# Nanobody mutants against a bacterial plasmid stabilization protein

Target, plasmid stabilization protein: MMCTPRRSDCWVIEVRYHEAAEAELYEALGFLELRAKGLGRRLLREVRRTAARIAECPLLAPEIRPGVRKRGVHTFPYALVYAIEDDGVLILAVAHGSRRPDYWGGRLAAP

Starting nanobody, numbered sequentially along the chain: QVQLVESGGGLVQAGGSLRLSCAASERTFNINAMGWFRQAPGKEREFVAAIMWTDGMTDYADSVKGRFTISRDNNKNTISLQMNSLKPEDTAVYYCAAIERATIDDVGPSSIHWGQGTQVTVSS

This is the structural model for those sequences.
Amino acid sequence: MMCTPRRSDCWVIEVRYHEAAEAELYEALGFLELRAKGLGRRLLREVRRTAARIAECPLLAPEIRPGVRKRGVHTFPYALVYAIEDDGVLILAVAHGSRRPDYWGGRLAAP
Amino acid sequence: QVQLVESGGGLVQAGGSLRLSCAASERTFNINAMGWFRQAPGKEREFVAAIMWTDGMTDYADSVKGRFTISRDNNKNTISLQMNSLKPEDTAVYYCAAIERATIDDVGPSSIHWGQGTQVTVSS
């Protein structure tokens, strides 16, 4: 279902990951799985839930930079940093809360 | 397959220090994180410390926080564990571990590769 007429910023759209963000996700999953069995799968589940909420309502979260928004991942100290494109959402980063703000900035110009 | 070689174990008096090293043999492109575990006689293998391969984020078991430091060498496929203020309770075989990205359809659990272990003995 696309978004209902109630709010133009609430619809189901394609979500894709910048290659660096995908790499961050895989590293975080492995790191957590070393910490405790099954913890990586729990992070993956929460990341997927957050991505789905972004796809439903990509404009709901406030901008942190022009054209860039952020939503926190439940339970874990990570956030999905994303931009809205003509045909979907691009996840720019799977960002741990301890990382410097805007460390992902170079990805806005990535090929 | 990744092969892991530990070194640096030995006998040390309580309060002393040791530095363990672990070299990953070849295929570092697929390693997402590395770490150290330990197993004392008659006990389960337990987590000690881990480090993310690219950004260097670390985590530690509560029992070693402030005494042990995990690090990686930017120029080598090597991690180290600096162990200070050692206690007899730290006596164990220490294992290096590396976790690779899963090869399944979606992101799933990664395979953990283990070294052979190195003995650390802390005398009182």
């Amino acid at each position: 279902m696309m978004c209902t007429p109630r709010r133009s910023d609430c619809w189901v759209i394609e979500v894709r990951y910048h290659e660096a963000a995908e790499a961050e996700l895989y590293e975080a999953l492995g790191f957590l799985e070393l910490r405790a069995k099954g913890l990586g799968r729990r992070l993956l589940r929460e990341v997927r839930r957050t991505a789905a909420r972004i796809a439903e309502c990509p404009l709901l979260a406030p901008e942190i930079r022009p054209g860039v928004r952020k939503r926190g991942v439940h339970t874990f100290p990570y956030a999905l940093v994303y931009a809205i494109e003509d045909d979907g959402v691009l996840i720019l980063a799977v960002a741990h809360g301890s990382r410097r703000p805007d460390y992902w900035g170079g990805r806005l110009a990535a090929p | 397959q990744v092969q892991l070689v530990e070194s640096g174990g030995g006998l040390v008096q309580a309060g002393g220090s040791l530095r363990l090293s672990c070299a990953a043999s070849e295929r570092t492109f697929n390693i997402n994180a590395m770490g150290w575990f330990r197993q004392a006689p008659g006990k389960e293998r337990e987590f000690v410390a881990a480090i993310m391969w690219t950004d260097g984020m670390t985590d530690y078991a509560d029992s070693v926080k402030g005494r042990f430091t995990i690090s990686r060498d930017n120029n080598k496929n090597t991690i180290s564990l600096q162990m200070n203020s050692l206690k007899p309770e730290d006596t164990a075989v220490y294992y290096c571990a590396a976790i690779e990205r899963a090869t399944i359809d979606d992101v799933g659990p990664s395979s953990i590769h283990w070294g052979q272990g190195t003995q650390v003995t802390v005398s009182s």

All structures and binding changes here are computed predictions, not measurements.

## Mutant 1: I51→F and T54→L

According to the structural model, I51→F with T54→L greatly decreases binding relative to the starting nanobody, the first template. In CDR2, I51 only grazes target F31, while T54 hydrogen-bonds to target E27 through both backbone and side chain. Leucine has no hydroxyl and phenylalanine needs more room, but the mutant cannot be placed reliably, so the cause stays open.

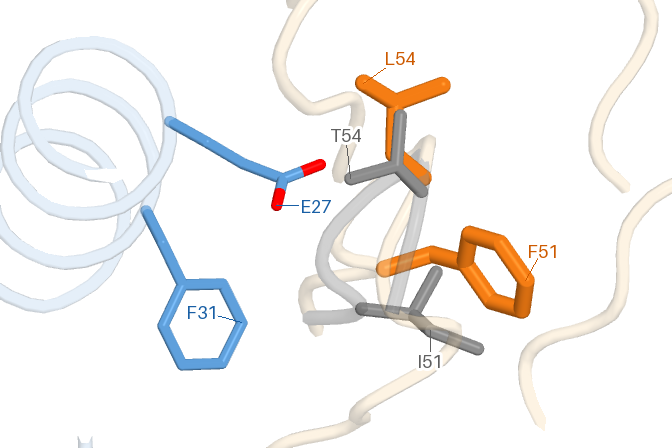
T54→L and I51→F near target E27 and F31, with old side chains gray, new ones orange and target residues blue. Here and below, any dashes link polar atoms that lie close in one sampled model; only those that persist from model to model count as bonds in the text.

## Mutant 2: G35→A and P109→A

With G35→A and P109→A, predicted affinity falls below the template's. The added methyl in CDR1 turns a marginal contact with target L34 into packing, but binder D59 stops packing against target R35. Position 109 in CDR3 has no persistent contact either way. Filling space beside L34 may disturb neighboring contacts.

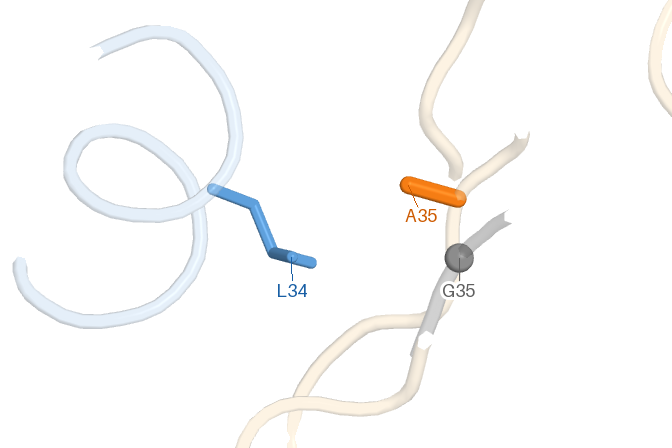
G35→A beside target L34.

## Mutant 3: N32→R and P109→Q

Following N32→R and P109→Q, the modelled complex is less stable. In CDR1, N32 hydrogen-bonds to the backbone of target Y26. Arginine lies against target Y26 and E27 without that bond, and Q109 makes no lasting contact. Binder I104 gains packing on target L25, apparently too little to compensate.

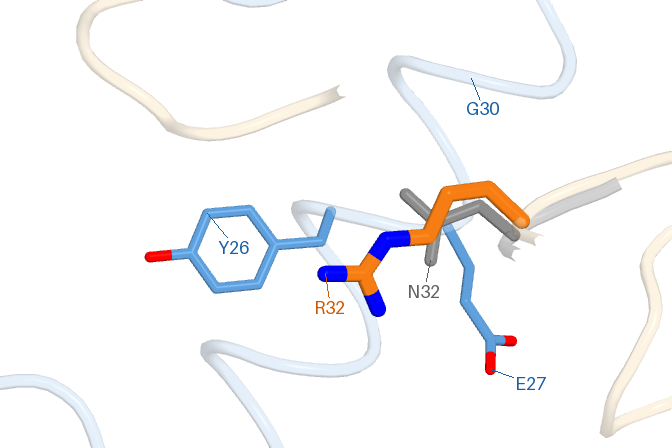
N32→R with target Y26, E27 and G30.

## Mutant 4: M57→I and P109→S

Once M57→I and P109→S are introduced, binding is expected to increase, and this mutant becomes the template. I57 in CDR2 meets target F31 and H96 just as methionine does, and S109 has no regular partner. Binder T54 and D59 even lose packing on target E27 and R35, respectively. The contacts do not explain the gain, which could come from either mutation.

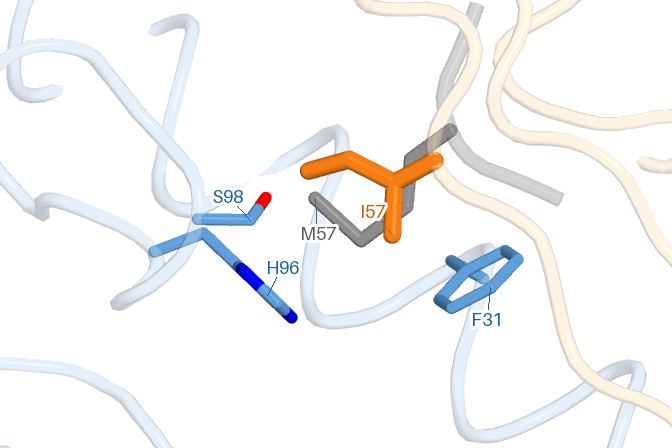
M57→I with target F31, H96 and S98.

## Mutant 5: N32→S and I57→P

Engineered into the template, N32→S and I57→P roughly preserve predicted binding. S32 gives up the bond to the target Y26 backbone but rests against target E27 and G30. P57 keeps target H96 and loses F31. Binder D55 no longer sits close to the like-charged target E27, which may offset the losses. The template stays.

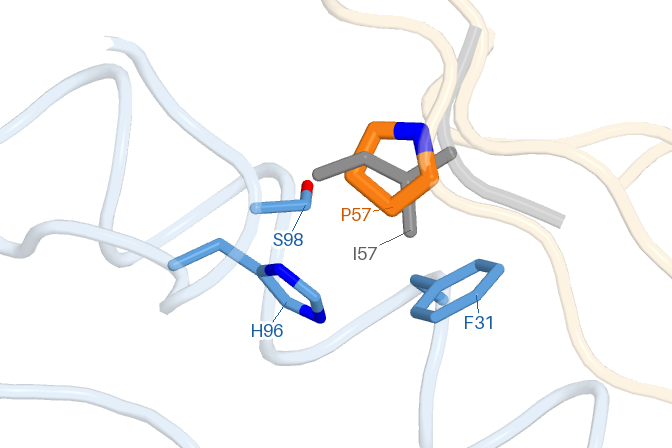
I57→P with target F31, H96 and S98.

## Mutant 6: N32→Y and I104→L

Applied together, N32→Y and I104→L are predicted to be detrimental to binding. Y32 keeps contact with target E27 but loses the bond to the Y26 backbone. In CDR3, I104 touches target Y26 and L44, whereas leucine retains only L44. Both mutations thus loosen the hold on Y26, a plausible cause of the decline.

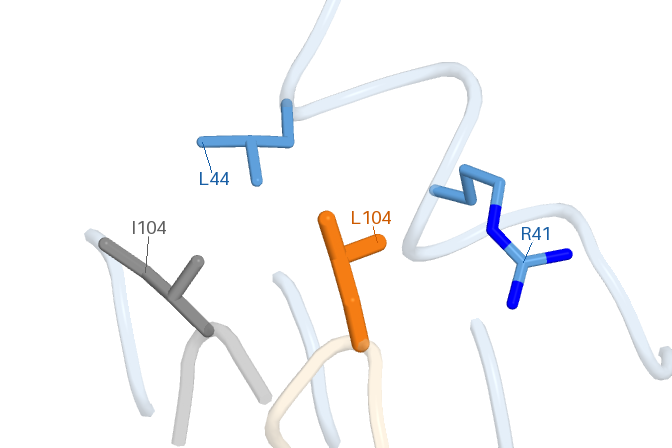
I104→L near target R41 and L44, with the old binder laid onto the new pose.

## Mutant 7: D55→W and D59→W

The model has D55→W with D59→W sharply decreasing binding. These CDR2 aspartates form salt bridges, D55 with target R99 and D59 with target R35. Replacing both with large, uncharged rings removes that charge pairing and may crowd the surface. No dependable pose emerges to show which matters more.

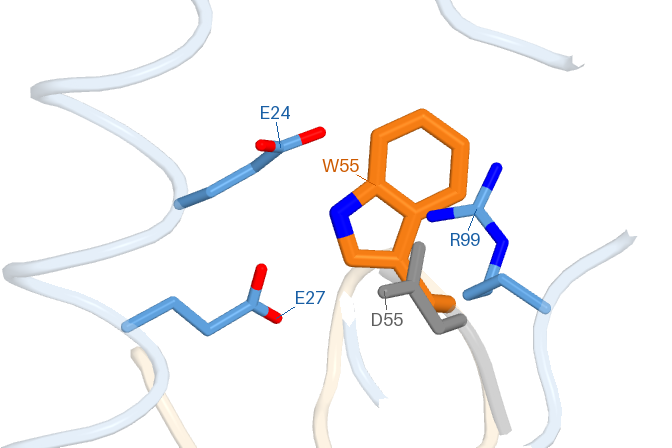
D55→W near target E24, E27 and R99.

## Mutant 8: T54→S and A102→V

For T54→S with A102→V, computed affinity rises, making this the new template. S54 keeps the hydrogen bond to target E27. In CDR3, A102 only brushes target Y26, whereas valine packs on L29 and G30 of the same helix. Glycine leaves an opening that a small branched side chain can plausibly fill, though the serine may also contribute. Binder I57 gains contact with target R99, and binder R101 loses its packing on target Y26.

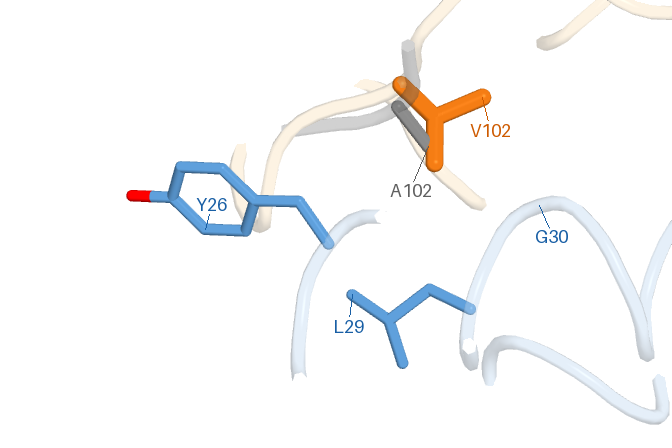
A102→V with target Y26, L29 and G30.

## Mutant 9: I57→Q and I99→T

After I57→Q and I99→T, the complex is predicted to be less stable. Q57 hydrogen-bonds to target Y78 and H96 but gives up packing on target F31 and R99. In CDR3, I99 spans target G30, E33 and L34, while the smaller threonine reaches only L34. Binder N32 also loses its bond to the target backbone. The new polar bonds seem not to repay these losses.

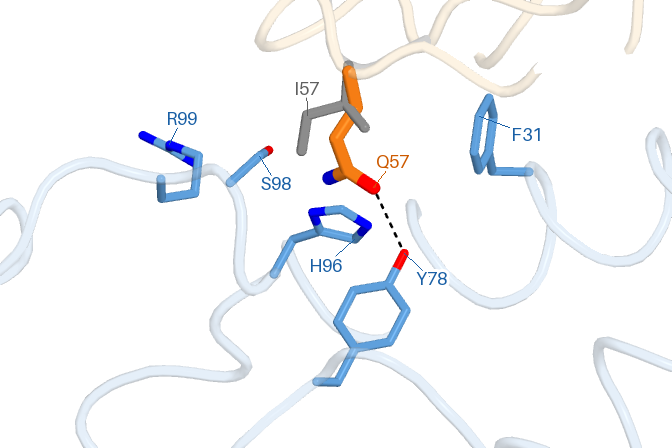
I57→Q with target F31, Y78, H96, S98 and R99.

## Mutant 10: T58→L and D59→T

With T58→L and D59→T in place, binding is expected to decrease. Position 58 in CDR2 hardly reaches target F31 with either residue. T59 packs on target F31 and R35 and hydrogen-bonds to the arginine, but the salt bridge is gone. A neutral hydroxyl is probably a poorer partner for R35 than a carboxylate. Binder I57 also loses target R99.

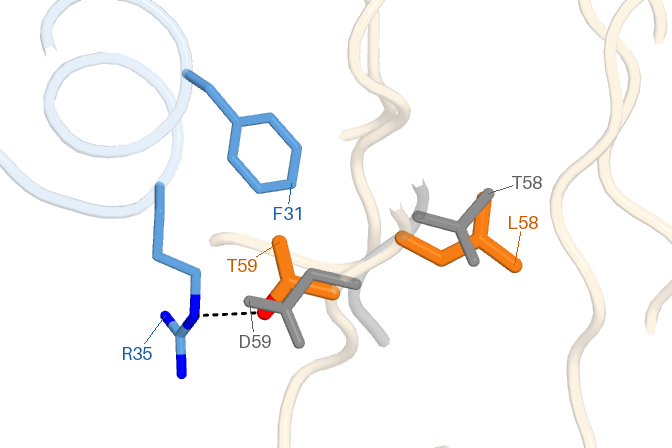
D59→T and T58→L near target F31 and R35.

## Mutant 11: A33→T and I112→K

Built into the template, A33→T and I112→K leave predicted binding about level. T33 in CDR1 keeps target F31 and adds L34. K112 in CDR3 still lies against target L34, presumably using the hydrocarbon part of its side chain. The pair is tolerated but not carried forward.

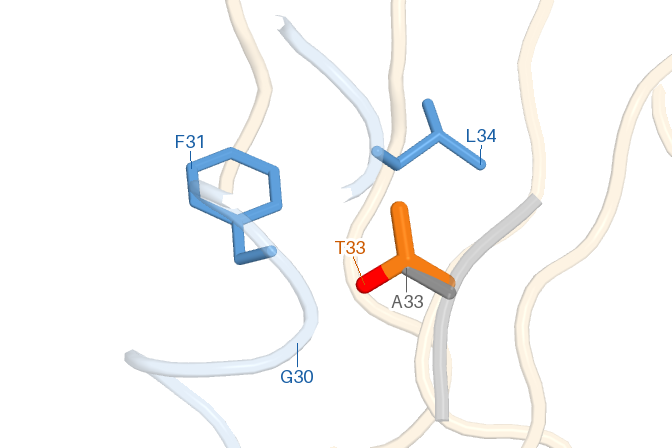
A33→T with target G30, F31 and L34.

## Mutant 12: V102→F and T103→I

In this binder, V102→F with T103→I is predicted to harm binding. F102 keeps target L29 and G30 and extends to E33, while I103 loses threonine's faint contacts with target Y26 and L29. Binder V107 comes away from target L29 and G40, suggesting that the larger ring gains its contact at the expense of the rest of CDR3.

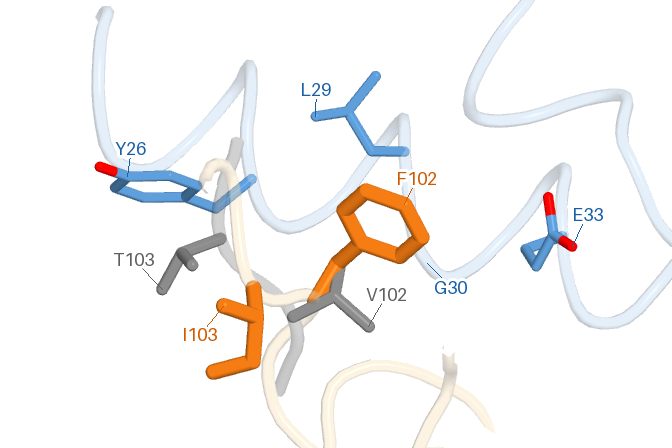
V102→F and T103→I with target Y26, L29, G30 and E33.

## Mutant 13: I104→V and V107→T

According to the model, I104→V with V107→T decreases binding. The shorter V104 keeps target Y26 but no longer reaches L44. V107 in CDR3 sits against target L29, G40 and R41, whereas threonine, similar in shape but polar, makes only glancing contacts. This patch between target helices appears to need nonpolar bulk.

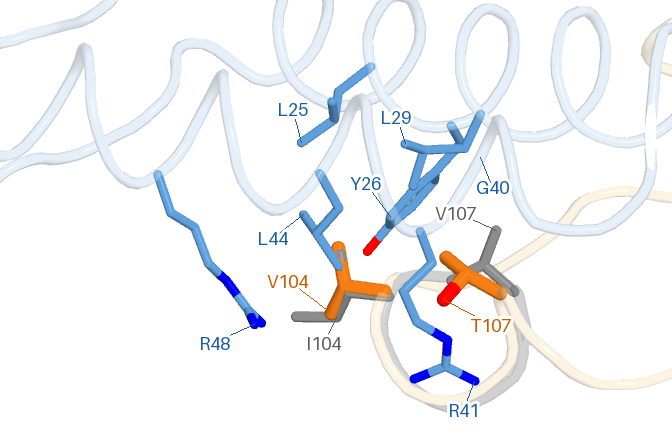
I104→V and V107→T with target L25, Y26, L29, G40, R41, L44 and R48.

## Mutant 14: D55→S and V107→I

With D55→S and V107→I, predicted affinity roughly matches the template's. S55 trades the salt bridge with target R99 for simple packing and removes the negative charge beside target E27. I107 adds target E33 and L44 to valine's contacts. Binder N32 loses its bond to target Y26, and binder I57 leaves target F31. Gains and losses may cancel, and the template stays.

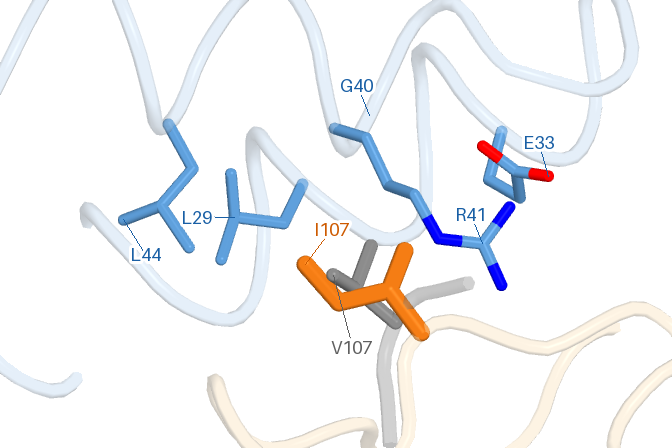
V107→I with target L29, E33, G40, R41 and L44.

## Mutant 15: D55→Q and R101→K

Following D55→Q and R101→K, the modelled complex is more stable, and this mutant becomes the template. D55 pairs with target R99 but sits near the negative target E27. Neutral glutamine hydrogen-bonds to both, plausibly relieving the repulsion while keeping the link. Binder M52 gains packing on target A28 and Y78, and the binder W53 backbone bonds to E27, though N32 loses its bond to target Y26. Position 101 in CDR3 stays marginal at Y26, so glutamine is the likelier contributor, although it is not tested alone.

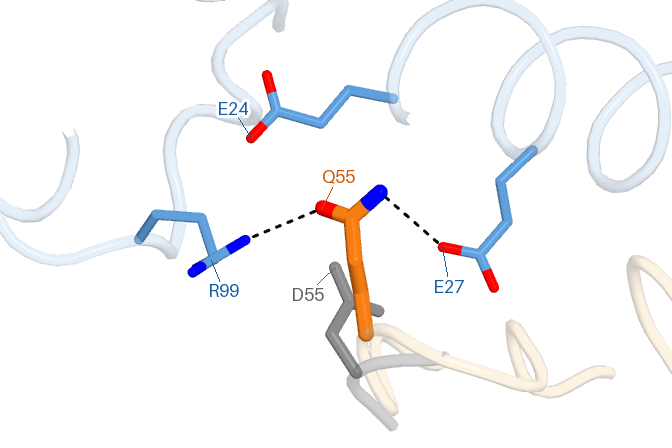
D55→Q with target E24, E27 and R99.

## Mutant 16: G35→Y and D59→W

Once G35→Y and D59→W are made, binding is expected to drop steeply. Tyrosine puts a ring where glycine only skims target L34, and tryptophan removes the carboxylate paired with target R35. The mutant has no trustworthy pose, so crowding and loss of the salt bridge remain inferences.

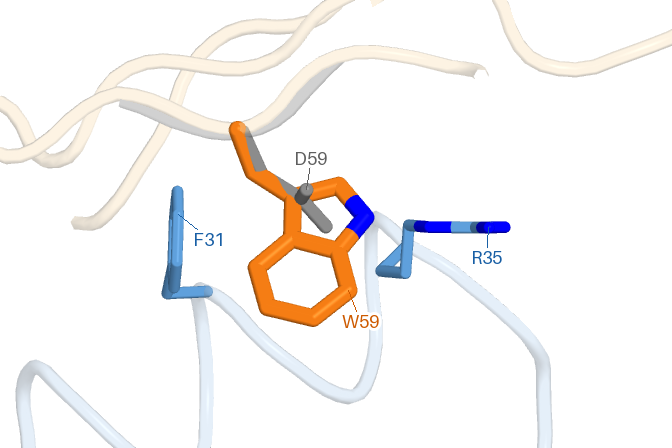
D59→W near target F31 and R35, with the mutant laid onto the earlier design's pose.

## Mutant 17: A97→Y and I99→R

Introduced into the template, A97→Y and I99→R greatly loosen predicted binding. Y97 in CDR3 packs on target L34, which alanine scarcely reaches, while binder framework residue F37 loses that same leucine. The new binder R99 keeps target G30 and L34 but not E33, and binder M52 loses target A28. The tyrosine may be displacing existing packing.

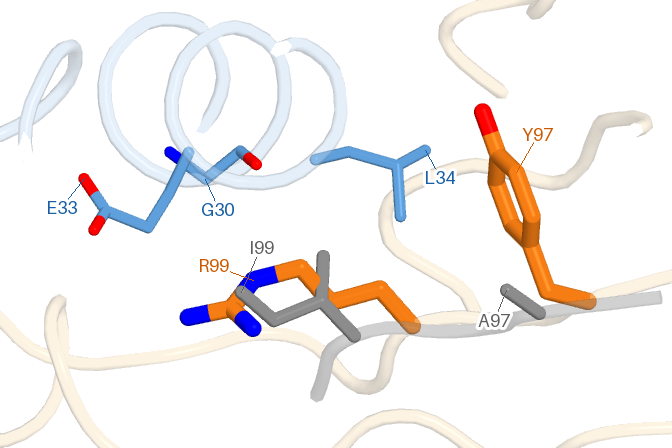
I99→R and A97→Y with target G30, E33 and L34.

## Mutant 18: T103→Q and G108→A

Together, T103→Q and G108→A are predicted to be about neutral for binding. Q103 loses threonine's packing on target Y26, but binder V102 picks up Y26 while releasing target G30. Position 108 in CDR3 remains at the fringe of target E33 and R41. Binder W53 and Q55 lose some contact with target E27, while V107 gains target E33. Contacts shift without net benefit, so the template stays.

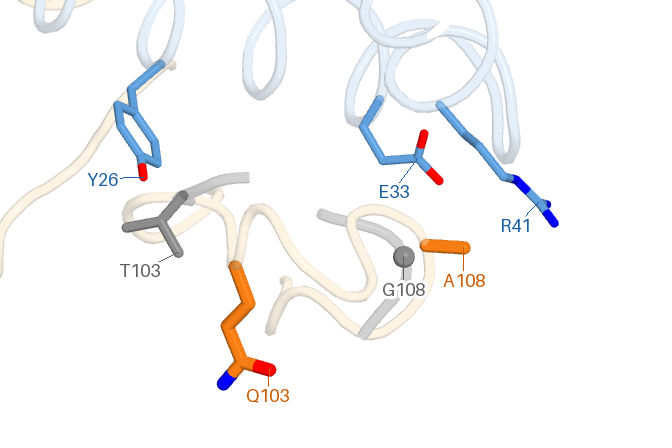
G108→A and T103→Q near target Y26, E33 and R41.

## Mutant 19: I99→R and I104→L

In the model, I99→R with I104→L leaves binding essentially unaffected, and the template stays. Binder R99 again keeps target G30 and L34 and loses E33, which binder V107 now contacts. L104 holds both target Y26 and L44. This tolerance points to A97→Y as the main liability in mutant 17 and, less firmly given the changed template, to N32→Y in mutant 6.

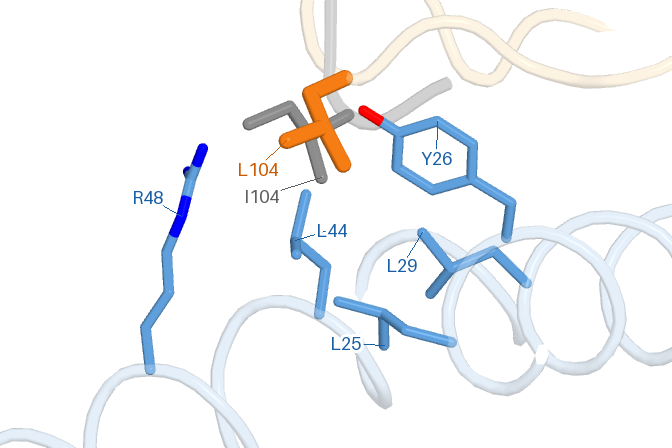
I104→L with target L25, Y26, L29, L44 and R48.

## The final design

Mutant 15 is the best design overall, carrying T54→S, D55→Q, M57→I, R101→K, A102→V and P109→S. It has a confidently modelled interface and far better predicted binding than the start.

Final nanobody: QVQLVESGGGLVQAGGSLRLSCAASERTFNINAMGWFRQAPGKEREFVAAIMWSQGITDYADSVKGRFTISRDNNKNTISLQMNSLKPEDTAVYYCAAIEKVTIDDVGSSSIHWGQGTQVTVSS

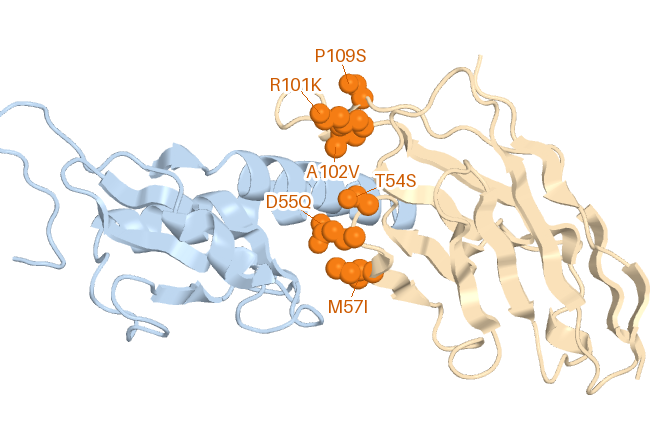
The whole final complex, with the target pale blue, the binder pale orange and side chains that differ from the start as orange spheres.

## What this target wants from a binder

The predictions favor close, mostly nonpolar packing along the target helix from Y26 to R35. Binder A33, A50 and M52 cover target F31, while binder F37, I99 and I112 surround target L34. Long charged side chains are tolerated at binder 99 and 112, where they keep that contact. In CDR3, the favored set is a compact valine at 102 over target L29 and G30, isoleucine or leucine at 104 reaching target Y26 and L44, and valine or isoleucine at 107 against target L29, G40 and R41.

CDR2 supplies the main polar contacts. The model favors a small hydroxyl residue at binder 54 near target E27, a neutral glutamine at 55 linking target E27 and R99, and an aspartate at 59 paired with target R35. Isoleucine at 57 suits the nearby target H96 and R99.

The predictions argue against large side chains at binder 32, aromatic rings at 35, 55, 59, 97 and 102, loss of the charge at 59, and shortening 104 while making 107 polar. Since every mutant carries two mutations, these preferences for single positions are inferences.